Mutating a minibinder against a DUF6876 domain-containing protein

The target was a DUF6876 domain-containing protein from Hyphomicrobiales.

Target sequence: MTTRKKLNPAIMAQFTGSETFYRYGLAGDILFTEGVKYVADIAGAYWLLDIICIANVYEPKVRAEEFQLWVLCVGDNATSIVTCDDGNGNIVYEQVLNFTDFPEPGIRLYFCNGTILLPSEY

Starting binder sequence: MEIRYYVQEDEDNGVFRILAVNENGVVSVTFNLPDGKGNIADYHEIPLDGFEEVSLEELKEKVKEYAEDEEAAEKVVDEVIKRAKER

The predicted pose of the binder on its target:
């Protein structure tokens, strides 16, 4: 496993809305924003987008939520947990991972209207 | 059951994926290109649309093409097979 470049906070702060939406090819017509593309490219986090997309195909409790808060929590031993909640703290999906090179402490992503976006872009 | 192997090249997102699939689930690796760093995840199911079924030998050749280096490629393939057999 190798180290990814860290996310630049100044660049992250610039994502307050998106003019371009990217189609994700793994599952259906899911889209993602400019801010999410930056995160996926820089942190090597397309695997996280895969999890979100697959959960929206196969997990009824996830599909039932029009607004989804996805949280990646990264621990100091490279252990990570991905969760989805309904935006009110009720967890509807959890996946424990044995590795990640995603920077601590992780990231928060929203899913709504078929689109993965940063909270700053909401 | 026997393990079936799949690959997908997602050029639009700069991603290469491999799958090892049996009756108990899916081991998936997502490689970010061009650096070839891979991330492993397990699923019960994954949509196979857009994936091509390949032999184990073809899988190894493709992973060597896209992985960071030959050592990383061998380690990833070994880990994928190990996880698939343990399920």
């Amino acid at each position: 496993m190798t180290t990814r470049k860290k996310l630049n906070p100044a660049i992250m702060a610039q994502f307050t809305g998106s003019e371009t939406f990217y189609r994700y090819g793994l599952a259906g017509d899911i889209l993602f924003t400019e801010g999410v593309k930056y995160v996926a490219d820089i942190a090597g986090a397309y695997w996280l987008l895969d999890i979100i997309c697959i959960a929206n195909v196969y997990e009824p409790k996830v599909r039932a939520e029009e607004f989804q808060l996805w949280v990646l929590c990264v621990g100091d031993n490279a252990t990570s947990i991905v969760t989805c909640d309904d935006g009110n703290g009720n967890i509807v999906y959890e996946q424990v991972l044995n590795f990640t090179d995603f920077p601590e402490p992780g990231i928060r992503l929203y899913f709504c209207n078929g689109t993965i976006l940063l909270p700053s872009e909401y | 059951m026997e393990i079936r192997y799949y690959v997908q090249e997602d050029e639009d997102n700069g991603v290469f994926r491999i799958l090892a699939v049996n009756e108990n689930g899916v081991v998936s690796v997502t490689f970010n290109l061009p650096d070839g760093k891979g991330n492993i995840a397990d699923y019960h199911e994954i949509p196979l649309d857009g994936f091509e079924e390949v032999s184990l030998e073809e899988l190894k050749e493709k992973v060597k093409e896209y992985a960071e280096d030959e050592e990383a490629a061998e380690k990833v393939v070994d880990e994928v097979i190990k996880r698939a057999k343990e399920r």

All structures and binding outcomes here were predicted by computer, not measured.

The first variant changed the binder's K to D at position 37 and I to Y at position 40, both in strand 4, and was predicted to be tolerated. K37 had lain near the target's positive R4, and D37 lay near its negative D101, perhaps trading one repulsion for another. Position 40 merely brushed the target, at F99 before and L97 afterwards. The starting sequence remained the working design.

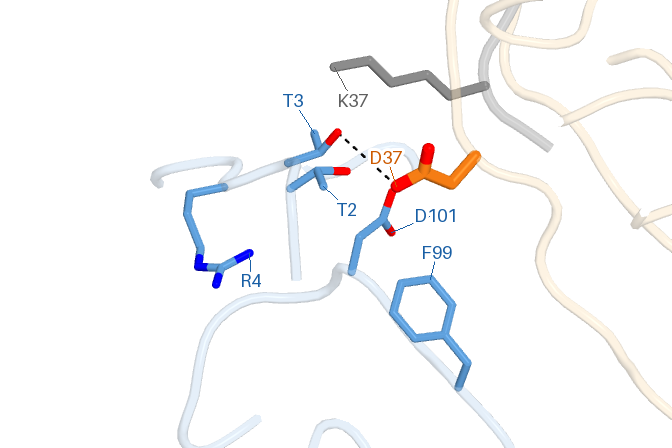
K to D at position 37, with the old side chain gray, the new one orange and target residues, including R4 and D101, blue. Each close-up shows one of several predicted models, with close polar atoms joined by dashes; only those that persist from model to model count as bonds in the text.

Changing R to N at position 17 and D to T at position 42 was predicted to be severely damaging. From strand 2, R17 had formed a salt bridge with target D50, hydrogen-bonded to Y24 and rested against L26. The variant could not be placed reliably, but a short, neutral asparagine would hardly replace all three interactions. Binder D42 had bonded to target Q95 through its backbone, making R17 the likelier loss, although neither mutation was tested alone.

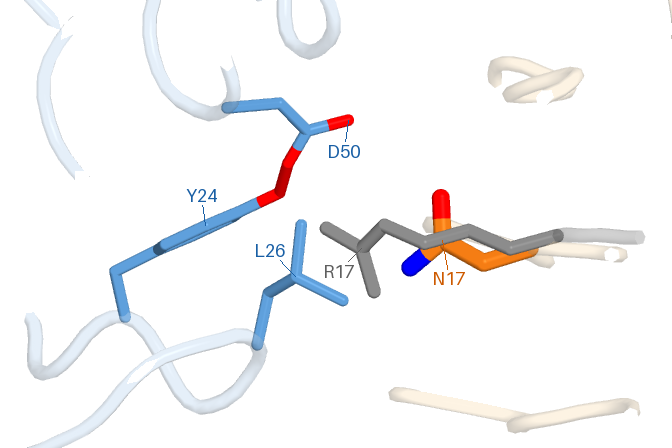
R to N at position 17, beside target Y24, L26 and D50.

Replacing Y with F at position 43, in strand 4, left predicted binding about the same, and the mutation was not kept. Both rings lay against target I51 and I54, and phenylalanine also met D50, suggesting that the hydroxyl was dispensable. Elsewhere, binder N32 moved its hydrogen bond from the backbone of target G44 to that of A40, and binder N39 reached target T100.

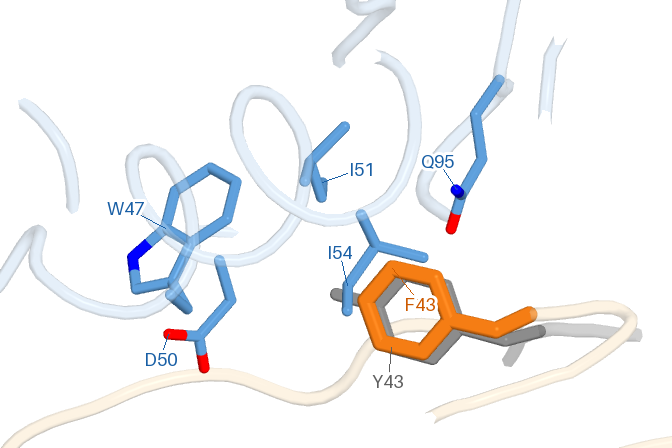
Y to F at position 43, near target D50, I51 and I54.

The mutation of N to Q at position 39, also in strand 4, was predicted to be highly advantageous. Asparagine had contacted only target W47. Glutamine preserved that contact, packed against T100, and hydrogen-bonded to both T100 and the backbone of F99. Its extra methylene apparently brought the amide within reach of this target loop. The variant became the working design.

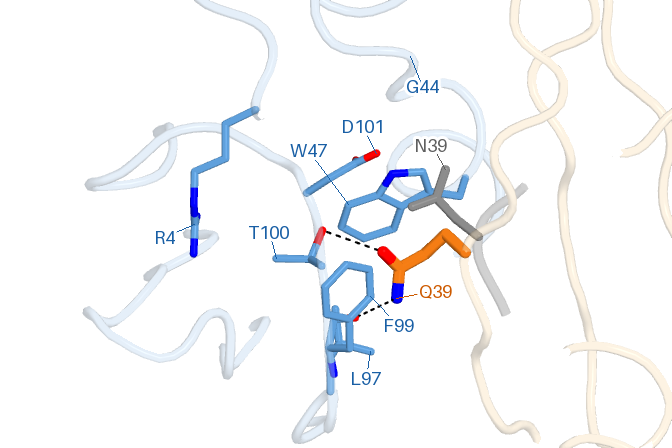
N to Q at position 39, with target W47, F99 and T100.

A variant combining A to G at position 41 with P to L at position 47 was very damaging in the prediction. A41, in strand 4, had sat against target I51, and the loop residue P47 against target Y58. No dependable arrangement emerged for the new complex. Glycine removes a methyl group and can destabilize a strand, while leucine lacks proline's backbone restraint, so either could have been responsible.

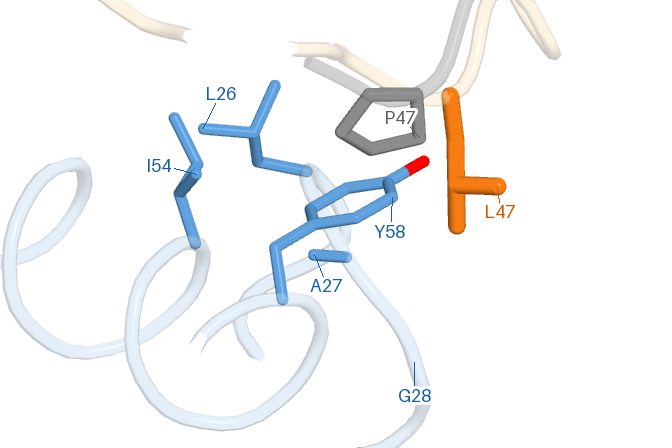
P to L at position 47, near target A27, I54 and Y58.

Mutating Q to S at position 39 and Y to A at position 43 was also predicted to do severe damage. The binder's placement became uncertain. Serine was probably too short for glutamine's bonds to target F99 and T100, and alanine too small to cover target I51 and I54, but the two effects could not be separated.

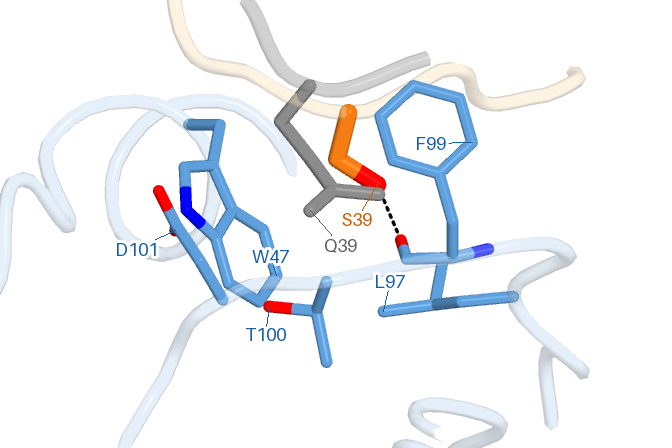
Q to S at position 39, beside target W47, F99 and T100.

Next came Q to N at position 39 with E to L at position 70, a pair predicted to be strongly damaging. Position 70, in helix 2, made no lasting target contact in either form. N39 retained target W47 but lost the contacts with F99 and T100. Because this reversed the earlier single mutation, the shorter amide was the probable cause.

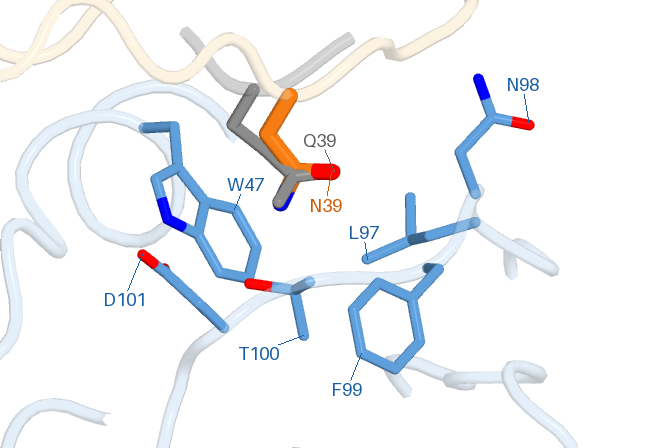
Q to N at position 39, with target W47, F99 and T100.

On its own, Q to I at position 39 was predicted to be highly damaging. Isoleucine packed against target W47, F99 and T100, but its side chain could form no hydrogen bonds. Binder D35 also came near the like-charged target D101. Hydrophobic contact thus seemed a poor substitute for a well-placed amide, and the working design kept Q39.

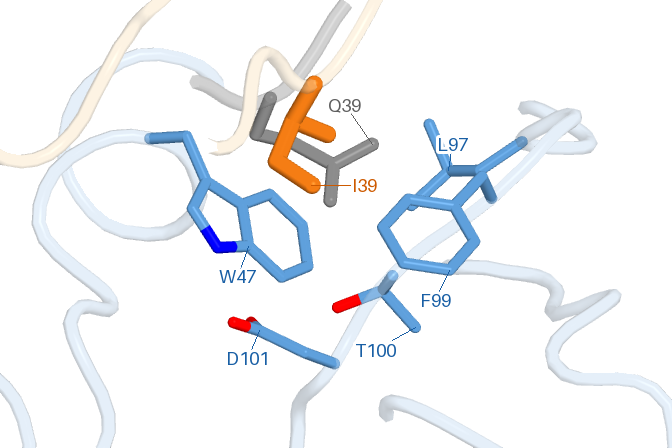
Q to I at position 39, among target W47, F99 and T100.

Changing R to P at position 83, in helix 2, was predicted to be damaging. Arginine had only grazed target N98, and proline made no persistent contact. So small a loss hardly explained the result; proline, which lacks a backbone amide hydrogen, may instead have disturbed the helix.

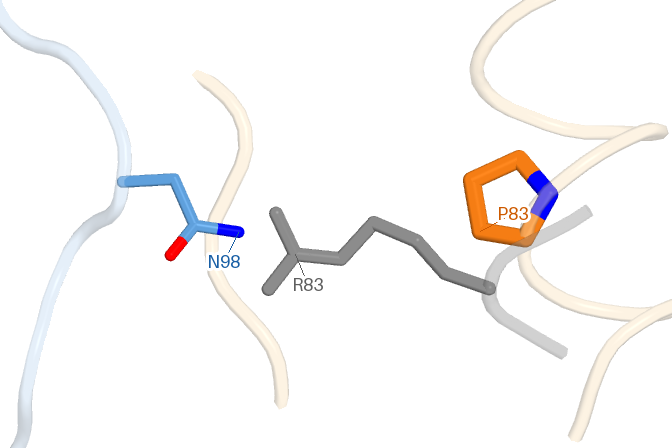
R to P at position 83, with target N98.

The mutation of Y to F at position 43 was tried again, now alongside Q39, and was predicted to be tolerated. Packing against target I51 and I54 survived, as would be expected if the ring mattered more than its hydroxyl. The working design retained tyrosine.

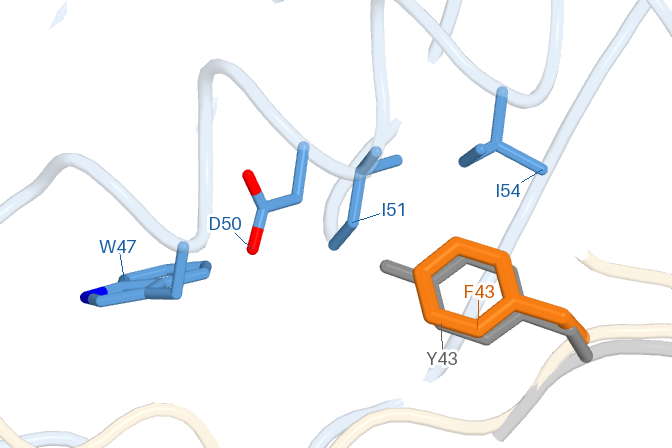
Y to F at position 43, beside target W47, D50, I51 and I54.

Together, K to T at position 37 and D to E at position 42 were predicted to be advantageous. K37 had only skimmed target T2, T3 and D101, whereas T37 packed against target K5 and hydrogen-bonded to it. E42 preserved the backbone bond to target Q95. A small, neutral polar residue may have suited these mixed charges better than lysine or aspartate, though neither mutation could be credited separately. Both entered the working design.

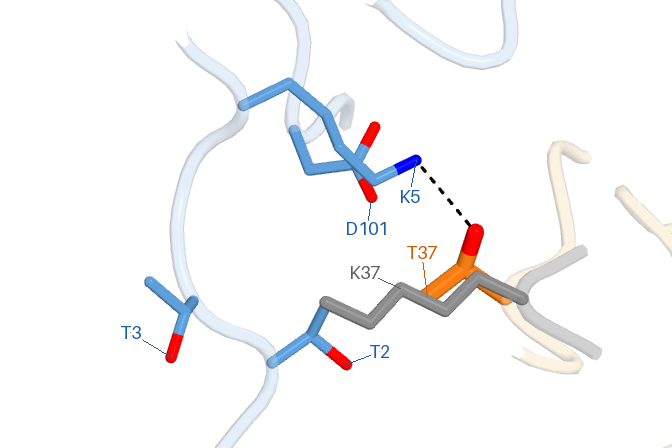
K to T at position 37, near target T2, T3, K5 and D101.

Pairing D to E at position 35 with Y to F at position 43 damaged predicted binding. The loop residue D35 had formed a salt bridge with target K5. E35 found no stable partner, and binder T37 lost its hold on K5 too, while F43 still met target I51 and I54. Since F43 had twice been tolerated, the longer acid was the likelier cause, despite its unchanged charge.

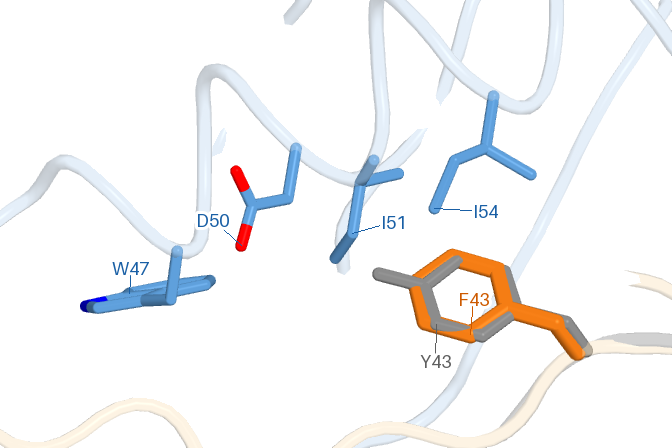
Y to F at position 43, with target W47, D50, I51 and I54.

Substituting E to A at position 45, in a binder loop, was predicted to be neutral. Alanine lay against target Y58 as glutamate had, suggesting that this contact needed neither length nor charge. The mutation was not carried forward.

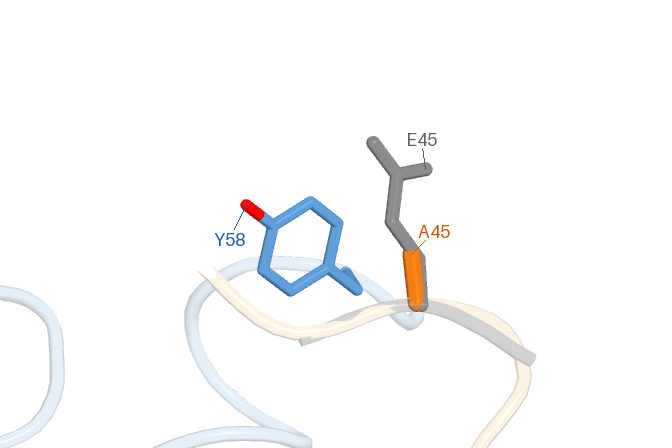
E to A at position 45, beside target Y58.

For T to N at position 30 with Y to I at position 43, the prediction was severe damage. T30, in strand 3, had packed against target W47 and hydrogen-bonded to D50, while binder Y43 had covered target I51 and I54. The variant had no trustworthy bound structure. Asparagine may have fitted poorly, or isoleucine may have lacked the ring's reach.

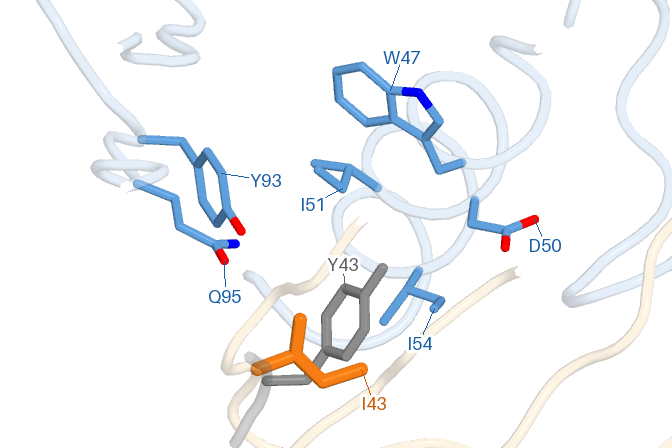
Y to I at position 43, with the variant overlaid on the earlier design's pose, near target I51 and I54.

A variant carrying T to L at position 30 and R to S at position 83 was predicted to be strongly damaging. L30 packed against target Y46 and W47 but gave up the hydrogen bond to D50, and S83 lost a faint contact with target N98. Binder N32 regained its bond to the backbone of target G44, without rescuing the variant. Depriving D50 of a hydroxyl partner was a plausible cost, although position 83 could have contributed.

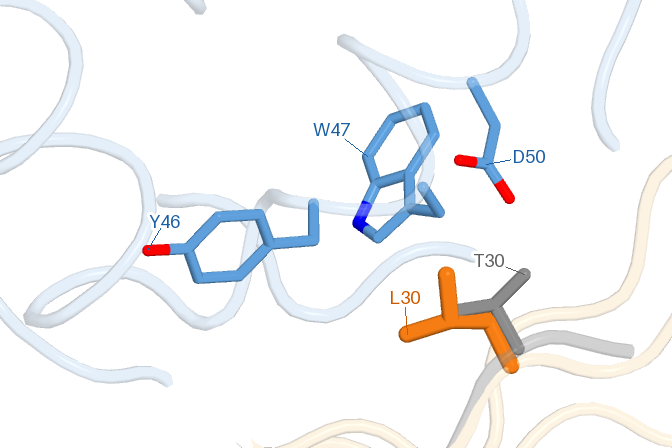
T to L at position 30, with target Y46, W47 and D50.

Changing N to V at position 32 and F to L at position 51 was very damaging to predicted binding. N32, in strand 3, had rested on target G44, and the loop residue F51 had lightly touched target L26. Neither replacement held a steady contact. Binder I46 gained contact with L26, but binder D35 and T37 both lost target K5, suggesting a wider shift that could not be assigned to either mutation.

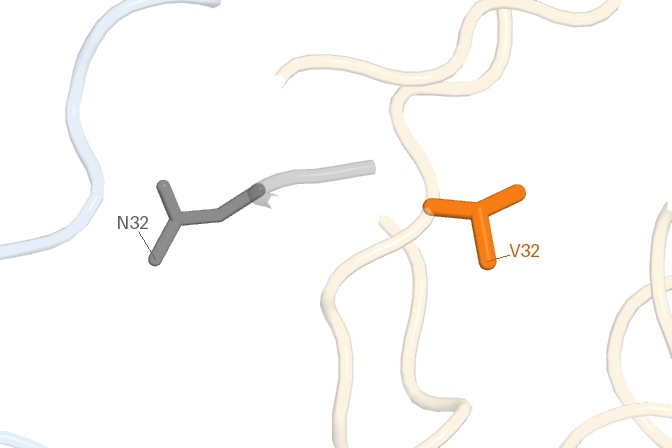
N to V at position 32, with the old binder overlaid on the new pose and no target residue near enough to draw.

The best design overall therefore carried N to Q at position 39, K to T at position 37 and D to E at position 42. Its predicted binding was far better than that of the starting design, and its interface was modelled with confidence.

Final binder sequence: MEIRYYVQEDEDNGVFRILAVNENGVVSVTFNLPDGTGQIAEYHEIPLDGFEEVSLEELKEKVKEYAEDEEAAEKVVDEVIKRAKER

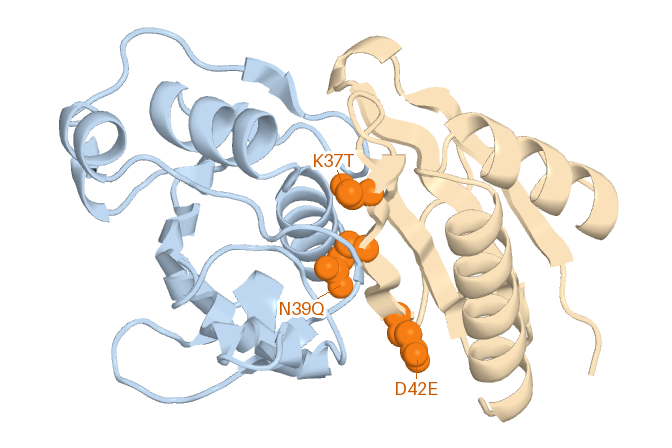
The final complex, with the target pale blue, the binder pale orange and side chains that differ from the start as orange spheres.

The predictions most clearly favored glutamine at binder position 39, long enough to lie against target W47 while hydrogen-bonding to F99 and T100. They accepted either tyrosine or phenylalanine at position 43, over target I51 and I54, and alanine sufficed at position 45. Less directly, paired mutations supported arginine at 17 and threonine at 30 as partners for target D50, and aspartate at 35 with threonine at 37 for target K5. Position 42 bonded to target Q95 through its backbone with either acidic side chain.

The predictions argued against a shorter or purely hydrophobic residue at position 39 and against proline at position 83. They also favored leaving binder N32, A41, P47 and F51 alone, although these had been changed only in pairs.